User: An aspartate in a loop, just before a proline, marks this site on spermine/spermidine acetyltransferase from Acholeplasmataceae. How does my 90-residue minibinder meet it?

Target: MEYIEIDKKHPPLEVLNLTLKDNQKAYLDPLPVMLKEYENKDQWKAFSIHLDDECHTTIGFAISGRHGNHNTWIEDLMIDKNYQGKGYGTEAIKHLITFLVDTYHIKHVYLSCCSTNTYAFNIYSKLGFKKTNRVNEYNEDILVYTVK

Starting binder: MTTIKPLPKGENAITLLIYIDGELIMSATVADLPDMRIVRIAIIGKPKIMVKGKLSDEDVYKAFREAAEKVGKPELADEIMKAWKEVKSQ

Co-folded model of the target and the binder:
Amino acid sequence: MEYIEIDKKHPPLEVLNLTLKDNQKAYLDPLPVMLKEYENKDQWKAFSIHLDDECHTTIGFAISGRHGNHNTWIEDLMIDKNYQGKGYGTEAIKHLITFLVDTYHIKHVYLSCCSTNTYAFNIYSKLGFKKTNRVNEYNEDILVYTVK
Amino acid sequence: MTTIKPLPKGENAITLLIYIDGELIMSATVADLPDMRIVRIAIIGKPKIMVKGKLSDEDVYKAFREAAEKVGKPELADEIMKAWKEVKSQ
């Protein structure tokens, strides 16, 4: 897969057209809101995610970055509903971990996950993310991956 | 001027983008799942509102009122409710 940094202020139309399953829409902010929230935050990068096919099909979106000097985060990761269940989310998480380590030289990568989002939690657990026993302000579990 | 733009309707979820004078200020999602309803309102620069359970339409309106008060535009709640009902009836 290819990962292209996008301009948060002028997102490509194919990114704006990404769609979640109905039962997922309640767990994520819409892309226009997420992009607006991060548009002036230089330590946070937004990426479009593309297949290596002939058309470079846009299948996903991610926001990741640094919070302070010691913590990196995967803030948002979405794979379009028509491309889910194919391992693309797992591959994207692995890429984002590598990107964050290479960019910031911080070995701890954090994310939050609602306890009722069992689909995402299974992916993170299989990748080696572990509960920190902390929650964010929305009572979502905070998970950490430590790069060896 | 208020503009409310619905995203393409899902089978069980409606998302509205709310603009004031051309600026995106919030989104409102109402998802009707088999055993619960979820309301998620994301407000630019402010904490979001999330409620879930066996929610009536009045409970949805209360969430819209809370959001409208947070942005200092109490009249917005009725506009969001009207837009939600219009999309829901389609």
């Amino acid at each position: 897969m290819e990962y292209i940094e996008i301009d948060k202020k002028h997102p490509p139309l194919e990114v704006l057209n990404l769609t979640l399953k109905d039962n997922q829409k309640a767990y994520l902010d819409p892309l226009p809101v997420m992009l607006k929230e991060y548009e002036n935050k230089d330590q946070w990068k937004a990426f479009s995610i593309h297949l290596d096919d002939e058309c470079h099909t846009t299948i996903g979106f991610a926001i990741s970055g640094r919070h302070g000097n010691h913590n990196t985060w995967i803030e948002d990761l979405m794979i379009d509903k028509n491309y889910q269940g194919k391992g693309y989310g797992t591959e994207a998480i692995k890429h984002l971990i590598t990107f964050l380590v290479d960019t910031y030289h911080i070995k701890h990568v954090y994310l939050s996950c609602c306890s009722t989002n069992t689909y995402a939690f299974n992916i993170y657990s299989k990748l080696g993310f572990k509960k920190t026993n902390r929650v964010n302000e929305y009572n979502e579990d905070i998970l950490v991956y430590t790069v060896k | 001027m208020t503009t409310i733009k619905p995203l393409p309707k899902g089978e069980n979820a409606i998302t509205l983008l709310i603009y004031i004078d051309g600026e995106l200020i919030m989104s409102a999602t109402v998802a009707d799942l088999p055993d619960m309803r979820i309301v998620r309102i994301a407000i630019i620069g402010k904490p979001k509102i999330m409620v879930k359970g066996k929610l009536s339409d009045e409970d949805v309106y209360k969430a819209f009122r809370e959001a409208a008060e947070k942005v200092g535009k109490p009249e917005l709640a009725d506009e969001i409710m009207k837009a939600w009902k219009e999309v829901k009836s389609q």

Expert: The structures and binding outcomes here are all computed predictions, not measurements. The binder lays its strands across the site. Its R40 and K48 form salt bridges with that aspartate, target D29, while its L17, L24 and I44 cover a patch formed by target P30, P32 and V33. Each step is compared with the baseline, the best design so far.

User: Binder L24 rests on target P32 and V33, and binder A31 grazes target A26. Is it correct that L24A+A31N outperforms the starting design?

Expert: No, it is predicted to underperform. Binder N31 hydrogen bonds to the backbone of target D22, K25 and A26, but binder A24 leaves the patch and only brushes target K36. The lost hydrophobic packing may outweigh the new bonds, though the two substitutions cannot be judged separately.

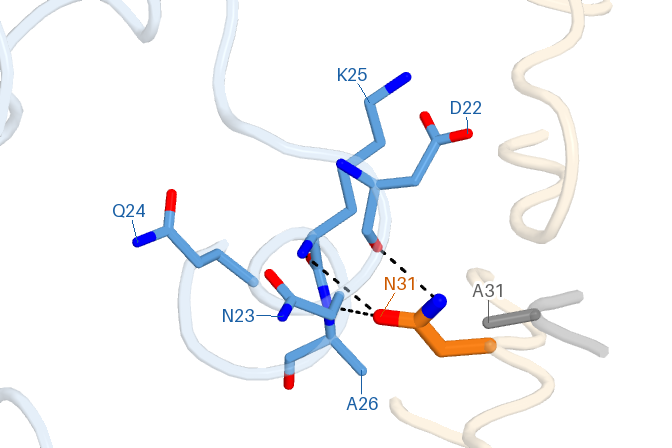
Binder A31N near target D22, K25 and A26, with the old side chain gray, the new one orange and target residues blue. Only one of the repeated predictions is pictured each time, with dashes for its possible hydrogen bonds; the text counts only contacts that most of the models share.

User: Binder L33 lies against target N23. Does L33V make the binder stick better?

Expert: No, predicted binding stays roughly where it was, and the baseline keeps leucine. Valine still reaches target N23, so the shorter side chain seems sufficient.

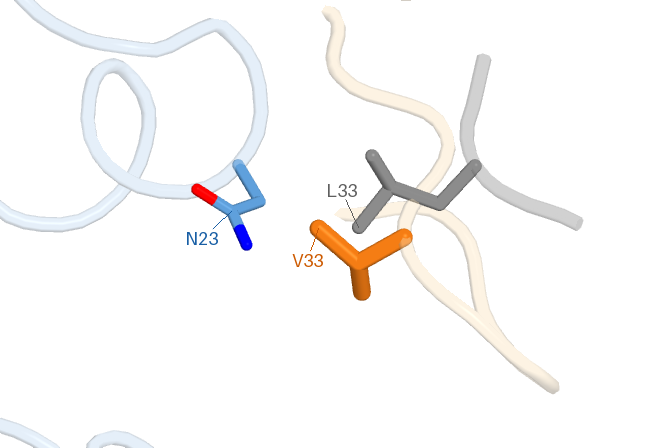
Binder L33V beside target N23.

User: Binder L17 sits on target P30 and P32. Does L17E weaken or strengthen the grip?

Expert: It weakens the predicted grip. Glutamate hardly meets either proline, and binder A13 loses its packing on target D22, although binder M50 picks up target Y138. Proline rings offer a nonpolar surface, which probably suits leucine better than a carboxylate that prefers water.

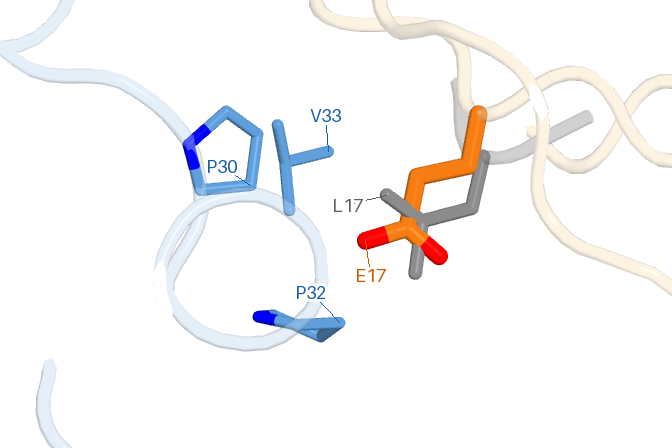
Binder L17E with target P30, P32 and V33.

User: Binder E23 forms a salt bridge with target K36. Is E23S going to bind worse?

Expert: No, it is predicted to bind about equally, and the baseline stands. Serine makes no lasting contact with the target. The bridge apparently adds little, as is common when water competes for both charges.

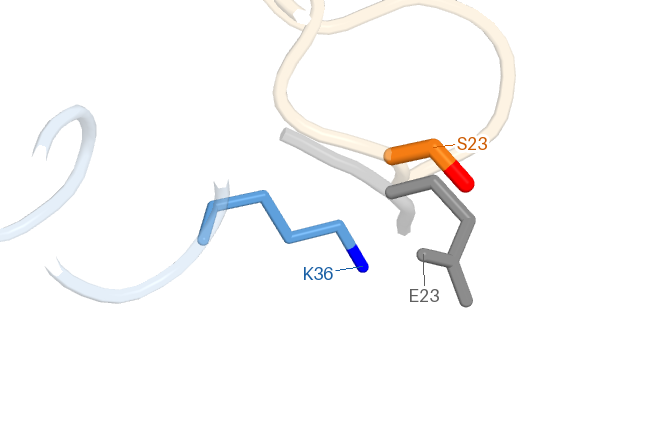
Binder E23S with target K36.

User: Binder S27 touches target P30. Binder R40 lies along target A26, Y27 and L28, hydrogen bonds to the backbone of the first two, and pairs with target D29. Claim: S27K+R40K and the baseline bind about equally. True or false?

Expert: False; predicted binding is far worse. The variant cannot be placed reliably on the target, so its contacts are unknown. Lysine could crowd the space serine occupies, or fail to reproduce arginine's hydrogen bonds, or both.

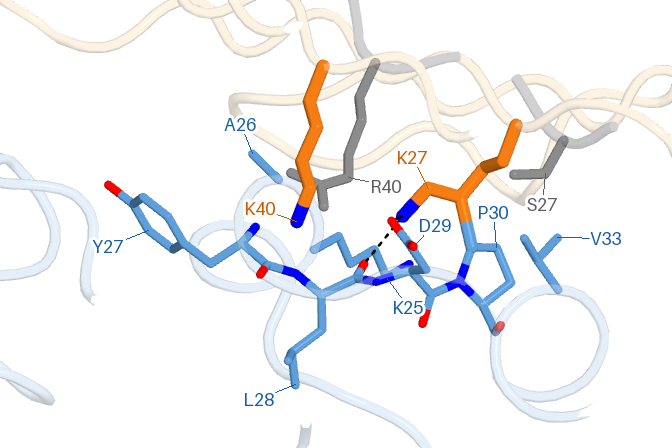
Binder S27K+R40K with target A26, Y27, L28, D29 and P30.

User: Binder S27 contacts target P30, and binder A42 contacts target D29. Imagine a version differing only by S27D+A42P. How would its affinity compare?

Expert: Its expected affinity is much lower, again with no dependable bound arrangement. Aspartate would bring negative charge near target D29, and proline removes a backbone hydrogen bond donor from a binder strand. Either could be responsible.

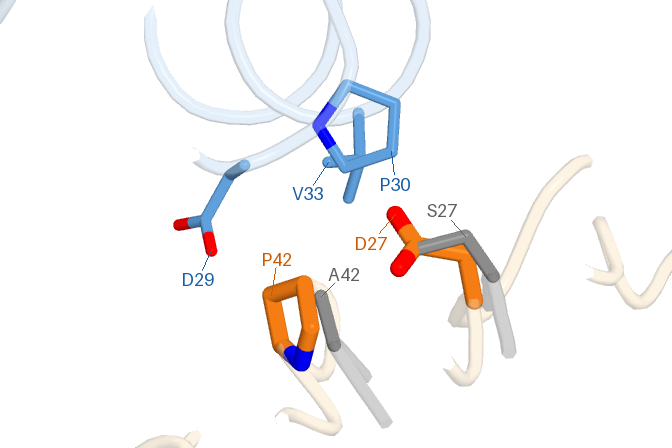
Binder S27D+A42P with target D29, P30 and V33.

User: Binder A42 offers target D29 a methyl group. Is it correct that A42R outperforms the baseline?

Expert: Yes, it is predicted to bind better, and A42R joins the baseline. Arginine lies against target D29, V33 and M34 and forms salt bridges with target D29 and E37. Binder R40 also gains a bridge to target E140 while giving up its hydrogen bond to target A26. The likely advantage is a long side chain that crosses nonpolar surface and delivers positive charge to an acidic cluster.

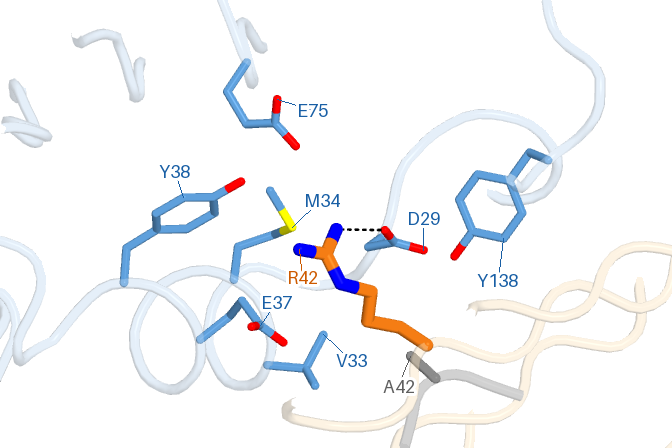
Binder A42R with target D29, V33, M34 and E37.

User: Binder R42 now spans target D29, V33, M34 and E37. Does R42I make the binder stick better?

Expert: No, it makes predicted binding far worse. Isoleucine keeps touching target D29 and V33 but loses target M34 and the salt bridges. Binder R40 also loses its hydrogen bond to target Y27. Nonpolar bulk seems a poor replacement for reach and charge.

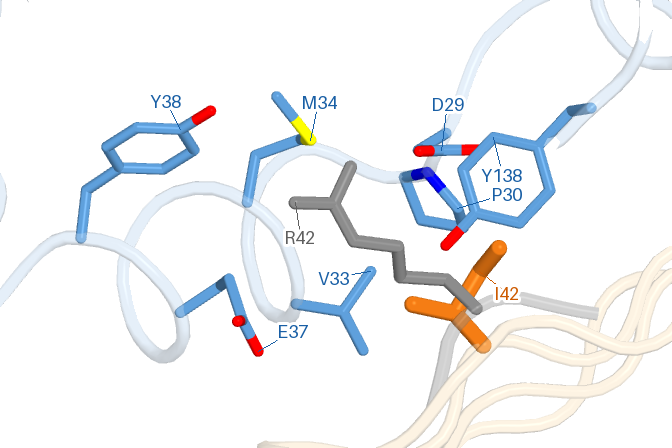
Binder R42I with target D29, V33, M34 and E37.

User: Does R42T, replacing the same arginine that bridges target D29 and E37, weaken or strengthen the grip?

Expert: It greatly weakens the modelled grip. Threonine hydrogen bonds to target D29 and touches target V33, but falls short of target M34 and E37. Binder K48 pairs with target D29 here, as it does in the isoleucine variant, apparently without making up for the arginine.

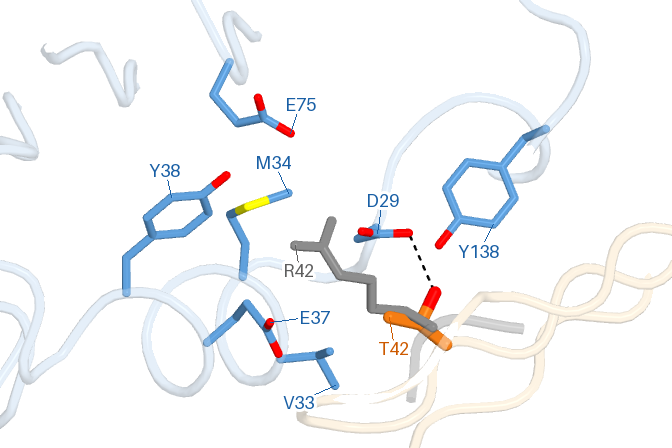
Binder R42T with target D29, V33, M34 and E37.

User: Binder R40 hydrogen bonds to the backbone of target Y27, rests on target Y27 and L28, and bridges target D29 and E140. Is R40N going to bind worse?

Expert: Yes, far worse in the prediction. Asparagine manages only a hydrogen bond to the backbone of target A26. Binder L17 also slips off target P30, and binder R42 off target M34. A short, neutral amide cannot form the salt bridges, and the wider losses suggest that R40 helps seat its neighbours.

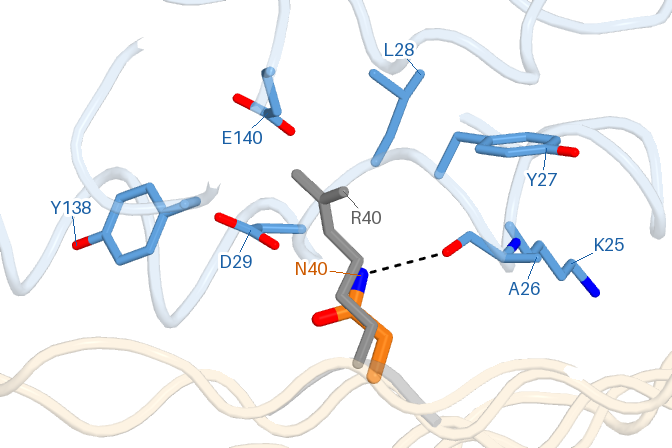
Binder R40N with target A26, Y27, D29 and E140.

User: Binder L17 covers target P30 and P32, while binder R40 holds target Y27, L28, D29 and E140. Claim: L17A+R40K and the baseline bind about equally. True or false?

Expert: False; computed binding is much worse. Alanine has no stable target contact. Lysine keeps the bond to target Y27 and the bridge to target D29, but loses the packing and the bridge to target E140. Binder R42 loses its bridge to target E37 too. Positive charge alone may not replace arginine, though the missing leucine could account for much of the drop.

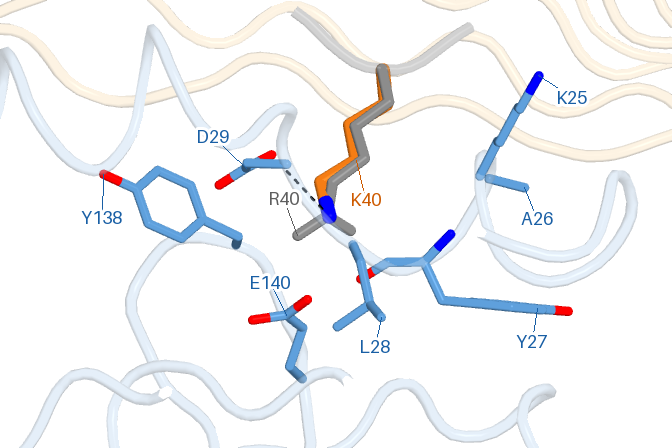
Binder R40K with target Y27, L28, D29 and E140.

User: Binder I44, in a loop, nestles against target V33, K36 and E37. Imagine a version differing only by I44R. How would its affinity compare?

Expert: Its predicted affinity is far lower. Of those partners, arginine retains only target K36, bringing like charges together. The bridge from binder E23 to that lysine disappears, as does the backbone hydrogen bond from binder G45 to target E37. Repulsion and lost hydrophobic packing probably both contribute.

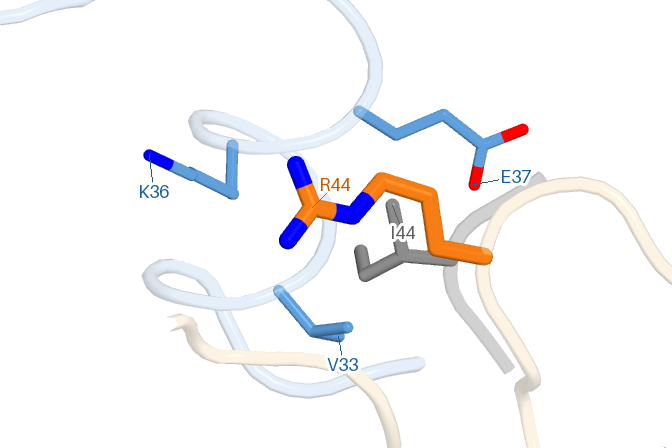
Binder I44R with target V33, K36 and E37.

User: Binder E11 makes a backbone hydrogen bond to target D22, with their negative charges close, and binder S27 now touches target P30 and V33. Is it correct that E11Q+S27E outperforms the baseline?

Expert: No, it is predicted to underperform by a wide margin, with no trustworthy placement from which to read contacts. Lysine, aspartate and glutamate at binder position 27 all accompany this result, suggesting that a larger, charged residue fits poorly there. Each comes with a second substitution, however, so the cause remains uncertain.

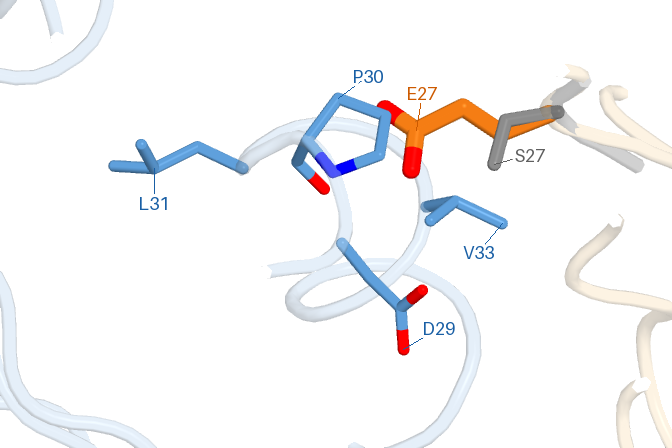
Binder S27E, laid onto the earlier design's pose, with target D29, P30, L31 and V33.

User: Binder I43 only skims target E37. Does I43V make the binder stick better?

Expert: No, predicted binding is essentially unchanged, and isoleucine stays. Valine is just as marginal against target E37. Side chains alternate faces along a strand, so this neighbour of binder R42 probably points away from the interface.

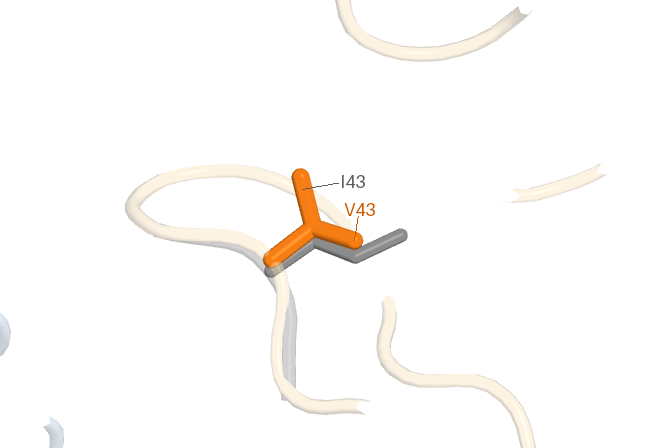
Binder I43V, with no target residue close enough to be drawn.

User: Binder T15 leans on target P30, and binder K48, in a loop, on target Y138. Does T15S+K48G weaken or strengthen the grip?

Expert: It strengthens the predicted grip, and both substitutions enter the baseline. Serine only grazes target P30, and glycine scarcely meets target E137 and Y138, so their own contacts do not explain the gain. Elsewhere, binder L7 settles on target P30 and binder R42 adds packing against target E37. Smaller side chains may let other residues fit more closely, but neither substitution can take the credit alone.

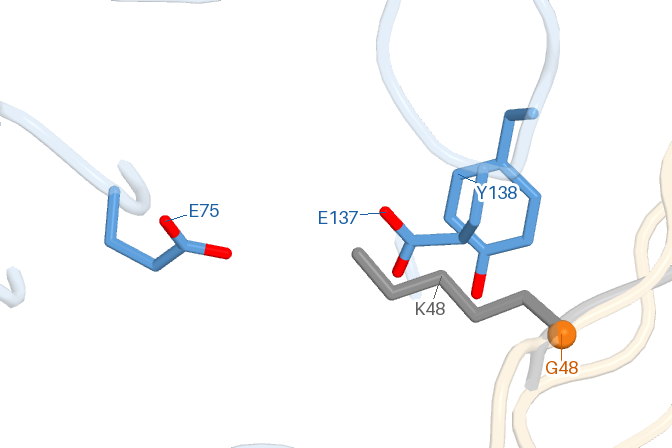
Binder K48G with target E75, E137 and Y138.

User: Binder L17 still covers target P30 and P32. Is L17Q going to bind worse?

Expert: Yes, it is predicted to bind worse, so leucine remains. Glutamine makes only glancing contact with target P30, P32 and V33. Since this neutral residue falls short, as glutamate does, lost nonpolar packing is a likelier shared cause than charge.

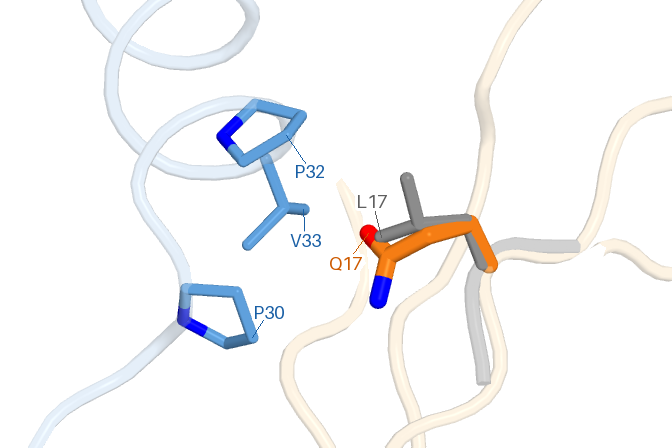
Binder L17Q with target P30, P32 and V33.

User: Which design comes out best overall?

Expert: The one carrying A42R+T15S+K48G. It is predicted to bind far better than the start, and its interface is modelled with confidence.

Final binder: MTTIKPLPKGENAISLLIYIDGELIMSATVADLPDMRIVRIRIIGKPGIMVKGKLSDEDVYKAFREAAEKVGKPELADEIMKAWKEVKSQ

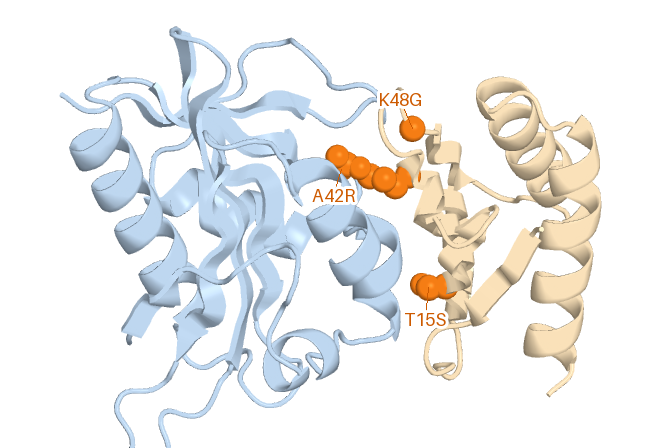
The whole final complex, with the target pale blue, the binder pale orange and the side chains that differ from the start as orange spheres.

User: What does this target want from a binder?

Expert: The predictions favor arginines at binder positions 40 and 42, both engaging target D29. In the final design, binder R40 also holds the backbone of target Y27 and pairs with target E140, while binder R42 crosses target V33 and M34 and pairs with target E37 and E75. The shorter, neutral replacements tried for either arginine cost a great deal.

Beside this charged core, they favor hydrophobic side chains: binder L17 on target P30 and P32, binder I44 against target V33 and K36, and probably binder L24 on target P32 and V33. A small, neutral residue at binder position 27 looks safest, and binder S15 with G48 is favored, though both lessons rest on paired substitutions. Binder positions 23, 33 and 43 tolerate the smaller residues tried.

The predictions argue against polar side chains in place of the leucine on the target's prolines, against positive charge at binder position 44 beside target K36 and, less certainly, against charge at binder position 27 or proline in the strand that carries the arginines.